# Mutating a nanobody against Sigma-70 region 2

The target is Sigma-70 region 2 from Micromonosporaceae.

Target sequence: MRADAEREYVEYARAGVPRLQRLAYTLCGDAHRASDLVQNTLVKLYTRWHRIRTVEHLDAYVRKMLLRQFLIEQRNPCARIRLSREVSNGG

Starting nanobody, numbered sequentially along its chain: QVQLVESGGGLVQAGGSLRLSCAASGLTFNFLTMGWFRQAPGKEREFVAAINWDGSTNYADSVKGRFTISRDNSKNTQYLQMNSLKPEDTAVYYCAATFVPLSTRPELYLYWGQGTQVTVSS

Predicted starting complex, target first:
């Protein structure tokens, strides 16, 4: 990834993490699970940044990435957290 | 807001060991790569080591096998164990943090400590 694109990612992540944490907490209802969800979303965002950085509605796209990651973790045996127990506190 | 505080620097004989610590404050520690950079007098700041939130690591060639970076996420703290120290390791060591996994580029690091002096005597 080119240096200018990496600087863009850093600034996007810095500015966006508080919003992603709030959304993740709304979904998960638990601070540790919310942090894990944001971590996984940031990894995917970084690895795909060259493609994603130019999409028309970036914040909406990234929010969808986080939601998709949440749903994947609920279906995957490694996810461990069930959505139904925490949804009312998360959203 | 992330704040980084280094400790553990000092004077040590060549061949000796030191352990540096960097305590971080802020809820974002778990999303960061933590790193160490160093700067000797008259030289540019150089990459030493980095550790990502998942425990994966990256080391400069000049320190591989002698330095070990680690982190304790429950304490928001990262560590640099420095063994087999050489006079060439003398520098101010800086704790730093970035959202880019395992970056060696200082310009990508957003948060910096004040630095701790390490002096290795012959």
């Amino acid at each position: 990834m080119r240096a200018d694109a990496e600087r863009e990612y850093v600034e996007y992540a810095r500015a966006g993490v508080p919003r992603l944490q709030r959304l993740a907490y709304t979904l998960c209802g638990d601070a540790h699970r919310a942090s894990d969800l944001v971590q996984n979303t940031l990894v995917k965002l970084y690895t795909r940044w060259h493609r994603i950085r130019t999409v028309e509605h970036l914040d909406a796209y990234v929010r969808k990435m986080l939601l998709r990651q949440f749903l994947i973790e609920q279906r995957n045996p490694c996810a461990r957290i069930r959505l139904s127990r925490e949804v009312s506190n998360g959203g | 807001q992330v704040q980084l505080v280094e400790s553990g620097g000092g004077l040590v004989q060549a061949g000796g060991s030191l352990r540096l610590s960097c305590a971080a404050s802020g809820l974002t520690f778990n999303f960061l790569t933590m790193g160490w950079f160093r700067q000797a007098p008259g030289k540019e700041r150089e990459f030493v080591a980095a550790i990502n939130w998942d425990g994966s690591t990256n080391y400069a060639d000049s320190v591989k096998g002698r330095f070990t970076i680690s982190r304790d996420n429950s304490k928001n703290t990262q560590y640099l164990q420095m063994n087999s120290l050489k006079p060439e390791d003398t520098a101010v060591y800086y704790c730093a943090a970035t959202f880019v996994p395992l970056s060696t580029r200082p310009e990508l690091y957003l948060y910096w400590g004040q630095g701790t002096q390490v002096t290795v005597s012959s």

All structures and binding outcomes here are computed predictions, with no laboratory measurements behind them.

## Asn30→Leu + Pro101→Val

Problem: How does the starting design respond to branched hydrophobic side chains at these CDR1 and CDR3 positions?

Solution: The mutant is predicted to diminish binding sharply, so the starting design remains the incumbent, the best so far. There, Asn30 makes a backbone hydrogen bond to target Gln39, and Pro101 rests against target Tyr46. The mutant cannot be placed reliably on the target. Losing proline's rigidity may unsettle CDR3, but either mutation could be responsible.

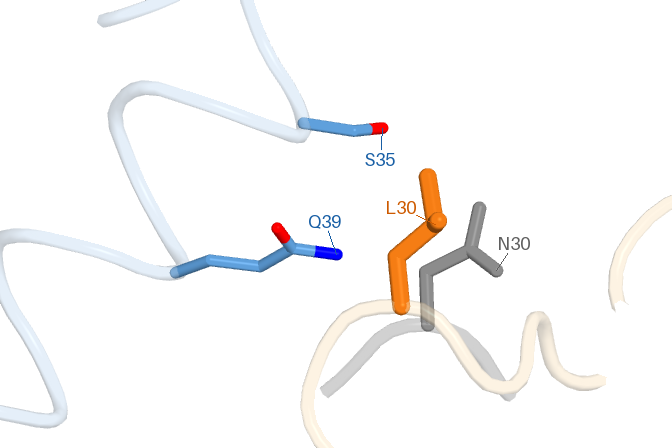
Asn30→Leu laid onto the earlier pose, with the old side chain gray, the new one orange, and target Ser35 and Gln39 blue. Only one of the repeated predictions is pictured each time, with dashes for its possible hydrogen bonds; the text counts only contacts that most of the models share.

## Leu108→Gly + Leu110→Gly

Problem: What happens when two CDR3 leucines become glycine?

Solution: The result is a large predicted loss. In the incumbent, Leu108 lies against target Glu6 and Arg7, and Leu110 against target Val10 and Arg14. The mutant has no dependable pose. Glycine removes the side chains and loosens the backbone, which probably costs the loop its fit along this helix.

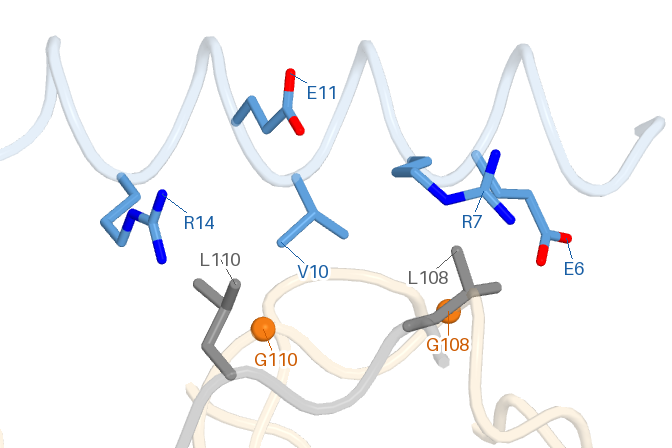
Leu108→Gly + Leu110→Gly, with target Glu6, Arg7, Val10, Glu11 and Arg14.

## Phe31→Tyr + Tyr111→Arg

Problem: What do an extra hydroxyl in CDR1 and a positive charge in CDR3 do?

Solution: The pair is strongly disfavored by the calculation. Phe31 nestles among target Val17, Gln21, Ser35, Val38, Gln39 and Leu42. Tyrosine gains a hydrogen bond to Gln21 but gives up Gln39 and Leu42. Meanwhile, Arg111 puts a like charge near target Arg14, which Tyr111 only grazes. Poorer packing, repulsion or both could explain the loss.

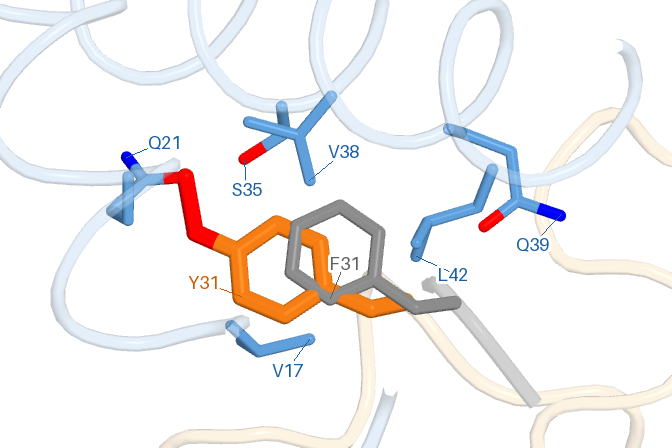
Phe31→Tyr among target Val17, Gln21, Ser35, Val38, Gln39 and Leu42.

## Trp53→Tyr + Glu107→Asp

Problem: How does a smaller aromatic in CDR2 fare alongside a shorter acid in CDR3?

Solution: This mutant is predicted to boost binding greatly and becomes the incumbent, carrying both mutations forward. Glu107 hardly reaches target Arg7, whereas Asp107 forms a salt bridge with it. Tyr53 keeps tryptophan's contact with target Gln39 but loses Val43. The shorter acid may position its charge better, although neither mutation is tested alone.

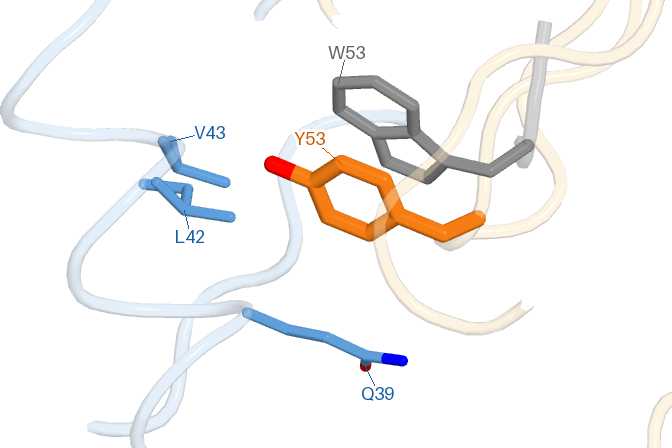
Trp53→Tyr beside target Gln39, Leu42 and Val43.

## Arg105→Gln

Problem: What follows from making this CDR3 side chain neutral but still polar?

Solution: The mutant underperforms in silico by a wide margin. The incumbent's Arg105 touches target Ala3 and forms a salt bridge with target Glu6, despite the like charge of Arg7 next door. With glutamine, no reliable pose emerges. Pairing with Glu6 apparently matters more than relieving that repulsion.

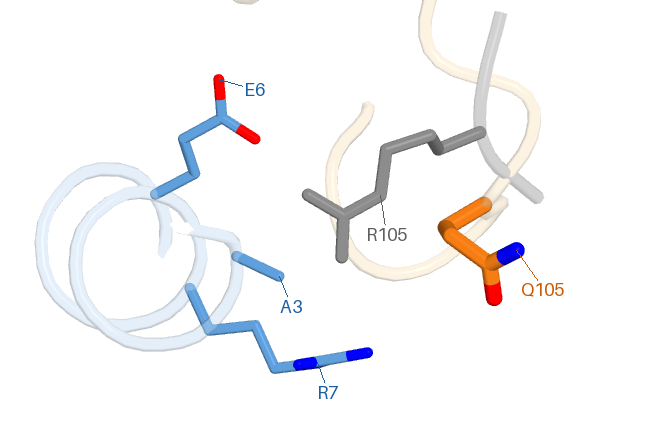
Arg105→Gln with target Ala3, Glu6 and Arg7.

## Leu110→Tyr + Tyr111→Asn

Problem: What if CDR3 gains an aromatic ring at one position and loses one at the next?

Solution: Predicted binding diminishes steeply. Tyr110 meets target Val10 and Arg14 just as leucine does, while Asn111 loses tyrosine's faint touch on Arg14. These small contact changes do not explain so large a loss.

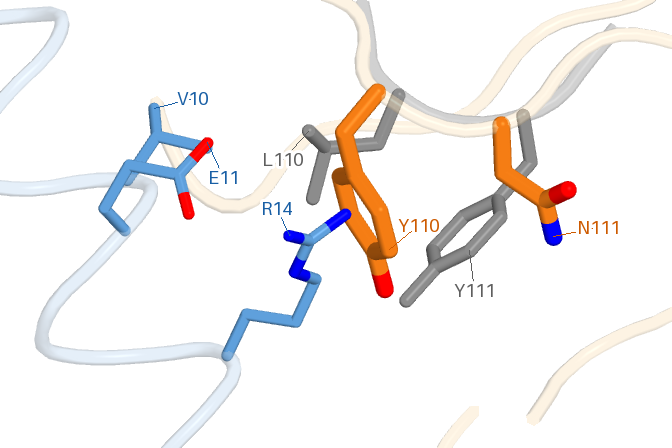
Leu110→Tyr + Tyr111→Asn near target Val10, Glu11 and Arg14.

## Tyr53→Ile

Problem: How does a branched aliphatic side chain compare with the ring in CDR2?

Solution: Isoleucine is heavily disfavored by the calculation. Both residues lean on target Gln39, so the contact partner alone does not account for the difference. A flat ring may cover this helical surface better than a side chain that branches close to the backbone.

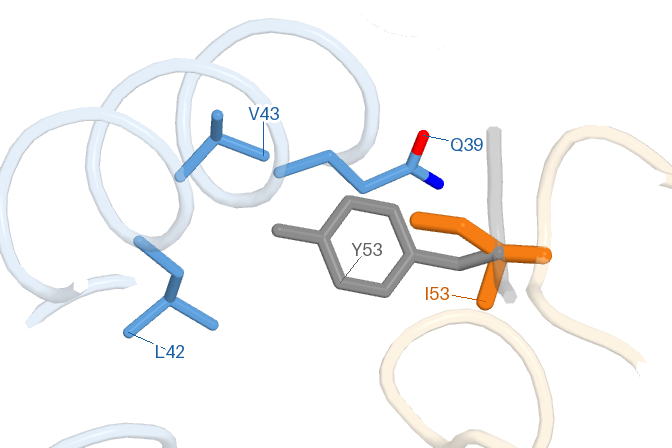
Tyr53→Ile beside target Gln39, Leu42 and Val43.

## Leu27→Asn + Leu110→Phe

Problem: One leucine turns polar in CDR1 and another turns aromatic in CDR3. What is the effect?

Solution: A large predicted loss follows. Asn27 drops leucine's marginal contact with target Gln21, while Phe110 retains target Val10 and Arg14. The nanobody also shifts. Its Phe29 reaches target Ser35, and its Leu32 meets target Val43 and makes a backbone hydrogen bond to Gln39. However, its Phe31 leaves target Val17, Gln21 and Ser35, and the new contacts seem not to compensate.

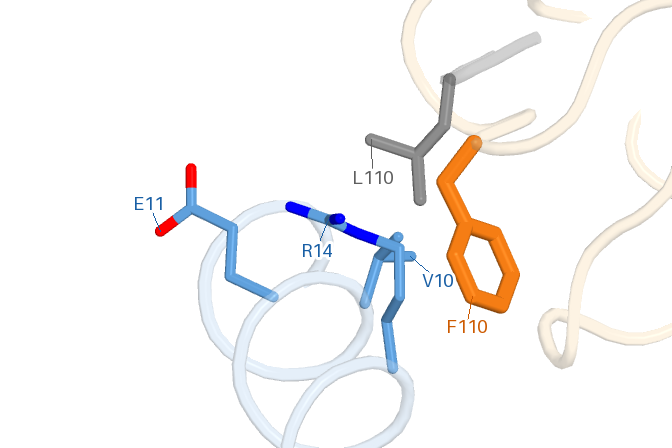
Leu110→Phe with target Val10, Glu11 and Arg14.

## Asp54→Asn + Leu102→Asn

Problem: What happens when asparagine replaces a CDR2 acid and a CDR3 leucine?

Solution: The mutant badly underperforms in silico. Neither position holds a lasting contact with the target before or after, so the contacts offer no explanation. An effect on loop shape is one possibility.

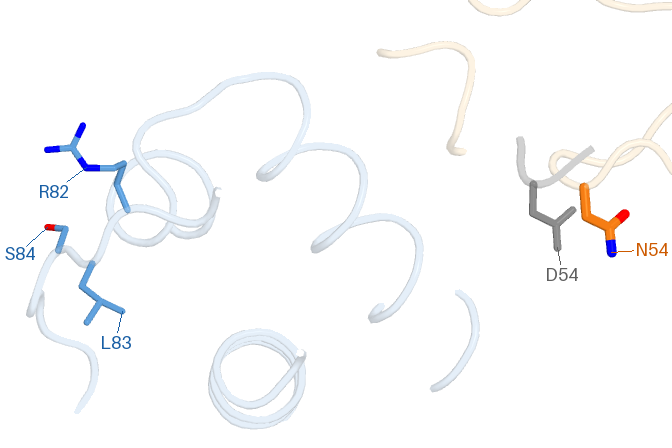
Asp54→Asn with target Arg82, Leu83 and Ser84.

## Arg105→Lys

Problem: What does exchanging one basic side chain for another do in CDR3?

Solution: Predicted binding is essentially unchanged, and the incumbent keeps arginine. Lysine preserves the salt bridge to target Glu6, while shedding both the contact with target Ala3 and the closeness to target Arg7. Set beside the glutamine mutant, this suggests that positive charge is the main requirement here.

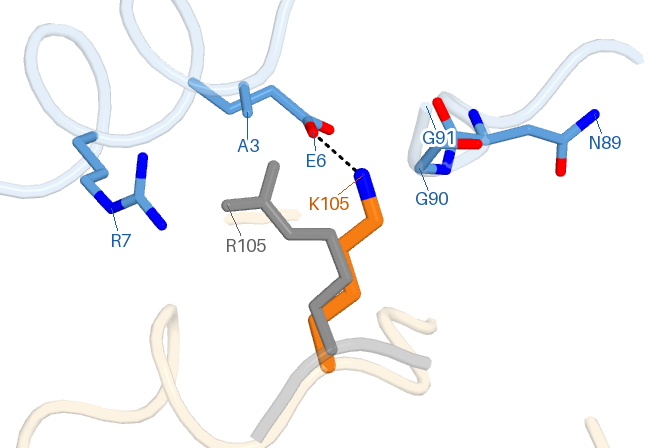
Arg105→Lys with target Ala3, Glu6, Arg7, Asn89, Gly90 and Gly91.

## Pro101→Arg

Problem: How does a long, positively charged residue fare in place of this CDR3 proline?

Solution: It is predicted to diminish binding greatly. Proline sits against target Tyr46, which arginine only brushes. The pose moves, giving binder Thr28 a backbone hydrogen bond to target Gln39 and bringing binder Phe99 to target Tyr9. Binder Phe31 trades target Val17, Gln21 and Ser35 for Val43. Proline's compact, rigid ring may therefore help seat the whole nanobody.

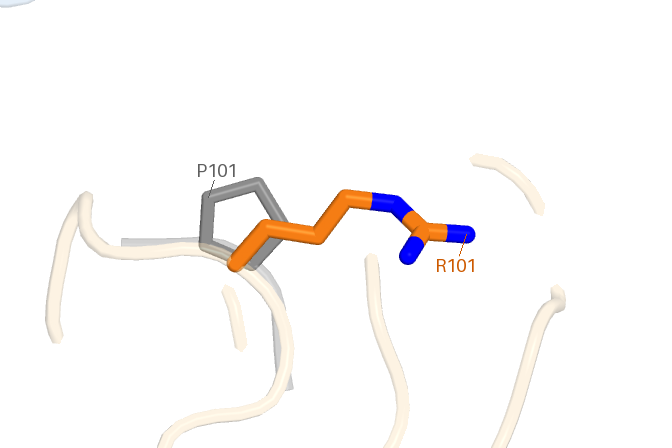
Pro101→Arg, with the old binder laid onto the new pose and no target residue near enough to draw.

## Arg105→His + Asp107→Trp

Problem: What if two charged CDR3 residues give way to rings?

Solution: The calculation strongly disfavors this mutant and finds no trustworthy pose. In the incumbent, Arg105 pairs with target Glu6 and Asp107 with target Arg7. Histidine is mostly neutral and tryptophan is bulky and uncharged, so lost charge pairing is a likely cause, though each mutation's share is unknown.

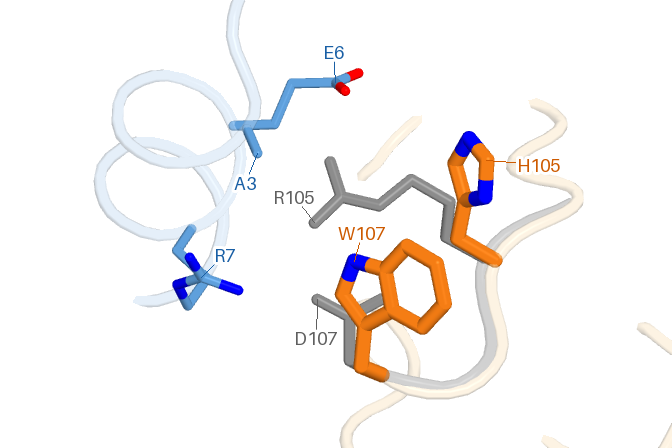
Arg105→His + Asp107→Trp laid onto the earlier pose, with target Ala3, Glu6 and Arg7.

## Asp54→Asn + Thr98→Ser

Problem: CDR2 gives up a charge and CDR3 a methyl group. How does the design respond?

Solution: The predicted loss is large. Asp54 has no stable target contact and Thr98 only skims target Val10, yet the mutant cannot be placed with confidence. The contacts leave this unexplained. Asp54→Asn has now appeared in two losing mutants, which casts suspicion on it without isolating it.

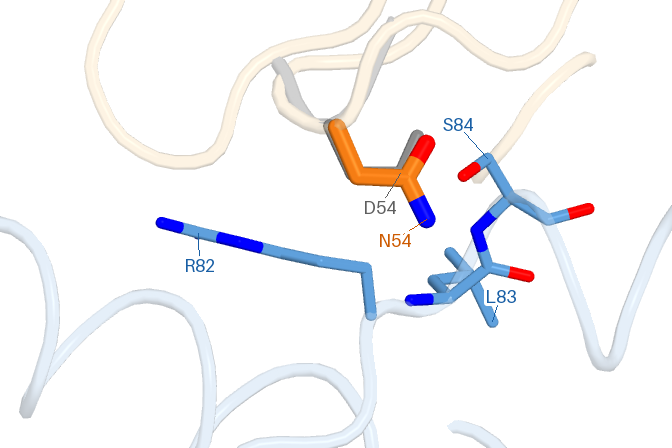
Asp54→Asn laid onto the earlier pose, with target Arg82, Leu83 and Ser84.

## Pro101→Glu

Problem: What does a negatively charged residue do at this CDR3 position?

Solution: Glutamate severely underperforms proline in silico. The incumbent's fit against target Tyr46 gives way to an uncertain pose. Since either charge is disfavored here, the position probably needs proline's nonpolar ring, its backbone constraint or both.

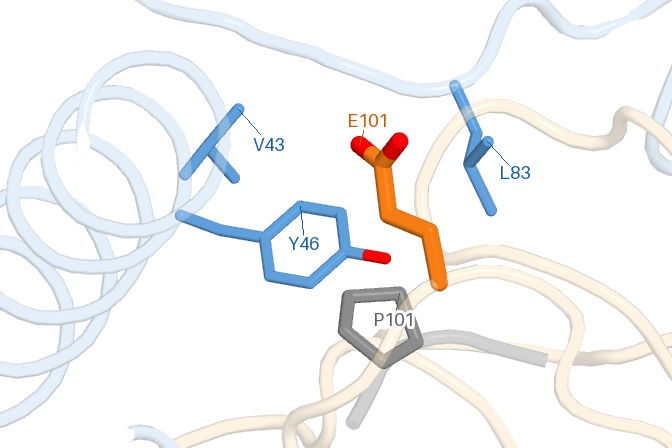
Pro101→Glu with target Val43, Tyr46 and Leu83.

## Tyr53→Phe

Problem: What comes of removing the hydroxyl from this CDR2 ring?

Solution: It brings a predicted gain, and the mutant becomes the incumbent, with Phe53 joining Asp107. Phenylalanine keeps tyrosine's contact with target Gln39 and adds target Val43. A wholly nonpolar ring plausibly suits that valine better. The original tryptophan also reaches Val43, but it is never compared with phenylalanine in an otherwise identical design.

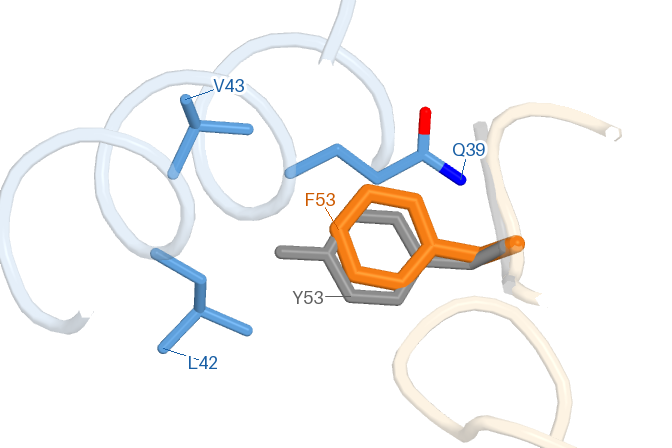
Tyr53→Phe beside target Gln39, Leu42 and Val43.

## Phe53→Leu + Ser56→Phe

Problem: What if CDR2 has leucine at position 53 and its phenylalanine at position 56?

Solution: Binding is predicted to diminish substantially. Leu53 loses target Val43 and scarcely reaches Gln39, while Phe56, like serine, finds no steady partner. As the pose shifts, binder Phe31 leaves target Gln39 and Leu42, binder Phe99 picks up Leu42, and binder Val100 trades target Glu6 for Tyr9. This fits a need for a ring at position 53, though Phe56 may contribute to the loss.

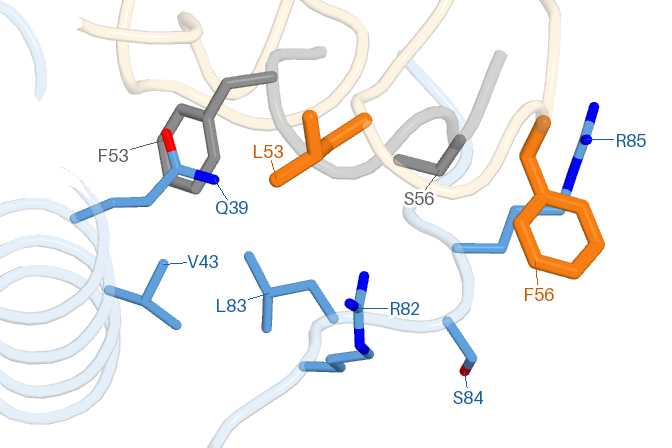
Phe53→Leu + Ser56→Phe with target Gln39, Val43 and Arg82 through Arg85.

## Phe53→Gln + Thr104→Tyr

Problem: How does an amide in CDR2 combine with a new aromatic in CDR3?

Solution: The combination falls far short of the incumbent in silico. Gln53 stays against target Gln39 but loses Val43, and position 104 has no persistent contact in either form. Binder Phe99 again gains target Leu42, and binder Val100 exchanges target Glu6 for Tyr9. A flexible amide is probably a poor substitute for the ring, but Tyr104 could also play a part.

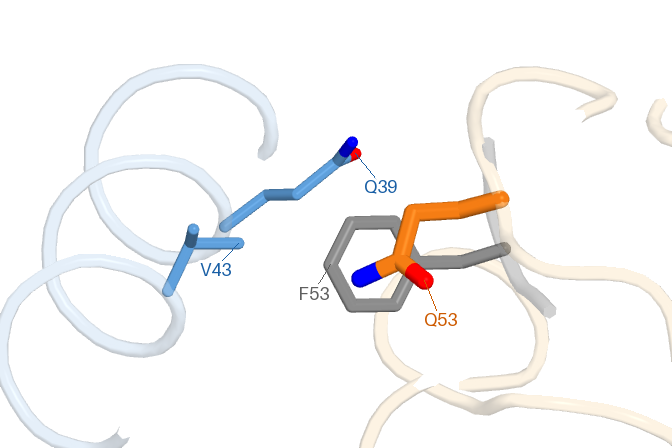
Phe53→Gln beside target Gln39 and Val43.

## What this target wants from a binder

The best design overall carries Trp53→Phe + Glu107→Asp, a large predicted gain over the start, and its interface is modelled with confidence.

Final sequence: QVQLVESGGGLVQAGGSLRLSCAASGLTFNFLTMGWFRQAPGKEREFVAAINFDGSTNYADSVKGRFTISRDNSKNTQYLQMNSLKPEDTAVYYCAATFVPLSTRPDLYLYWGQGTQVTVSS

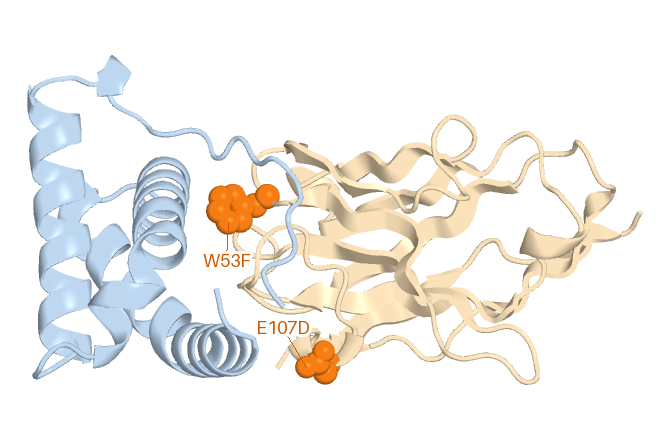
The whole final complex, with the target pale blue, the binder pale orange and the side chains from Trp53→Phe + Glu107→Asp as orange spheres.

The predictions favor nonpolar rings against the target's helices. Binder Phe31 occupies the patch formed by target Val17, Gln21, Ser35, Val38, Gln39 and Leu42, and every mutant seen to pull it from part of that patch is strongly disfavored. At binder position 53, facing target Gln39 and Val43, single mutations rank phenylalanine above tyrosine and tyrosine far above isoleucine.

In CDR3, they favor complementary charges: arginine or lysine at 105 for target Glu6, and aspartate at 107 for target Arg7, although the aspartate's contribution is never isolated. They also favor Pro101 against target Tyr46 and, on the evidence of paired mutations, leucines at 108 and 110 along the target helix from Glu6 to Arg14. The binder's Asn30, with its backbone hydrogen bond, and its hydrophobic Phe99 and Val100 complete the interface, but Asn30 is never changed alone and the other two are untested.

The calculations argue against neutralizing position 105, putting a charge at 101 or removing the ring at 53. Less certainly, they argue against placing a positive charge beside target Arg14 or replacing binder Asp54. Even loop residues with little or no target contact deserve care, since changing them can bring large predicted losses.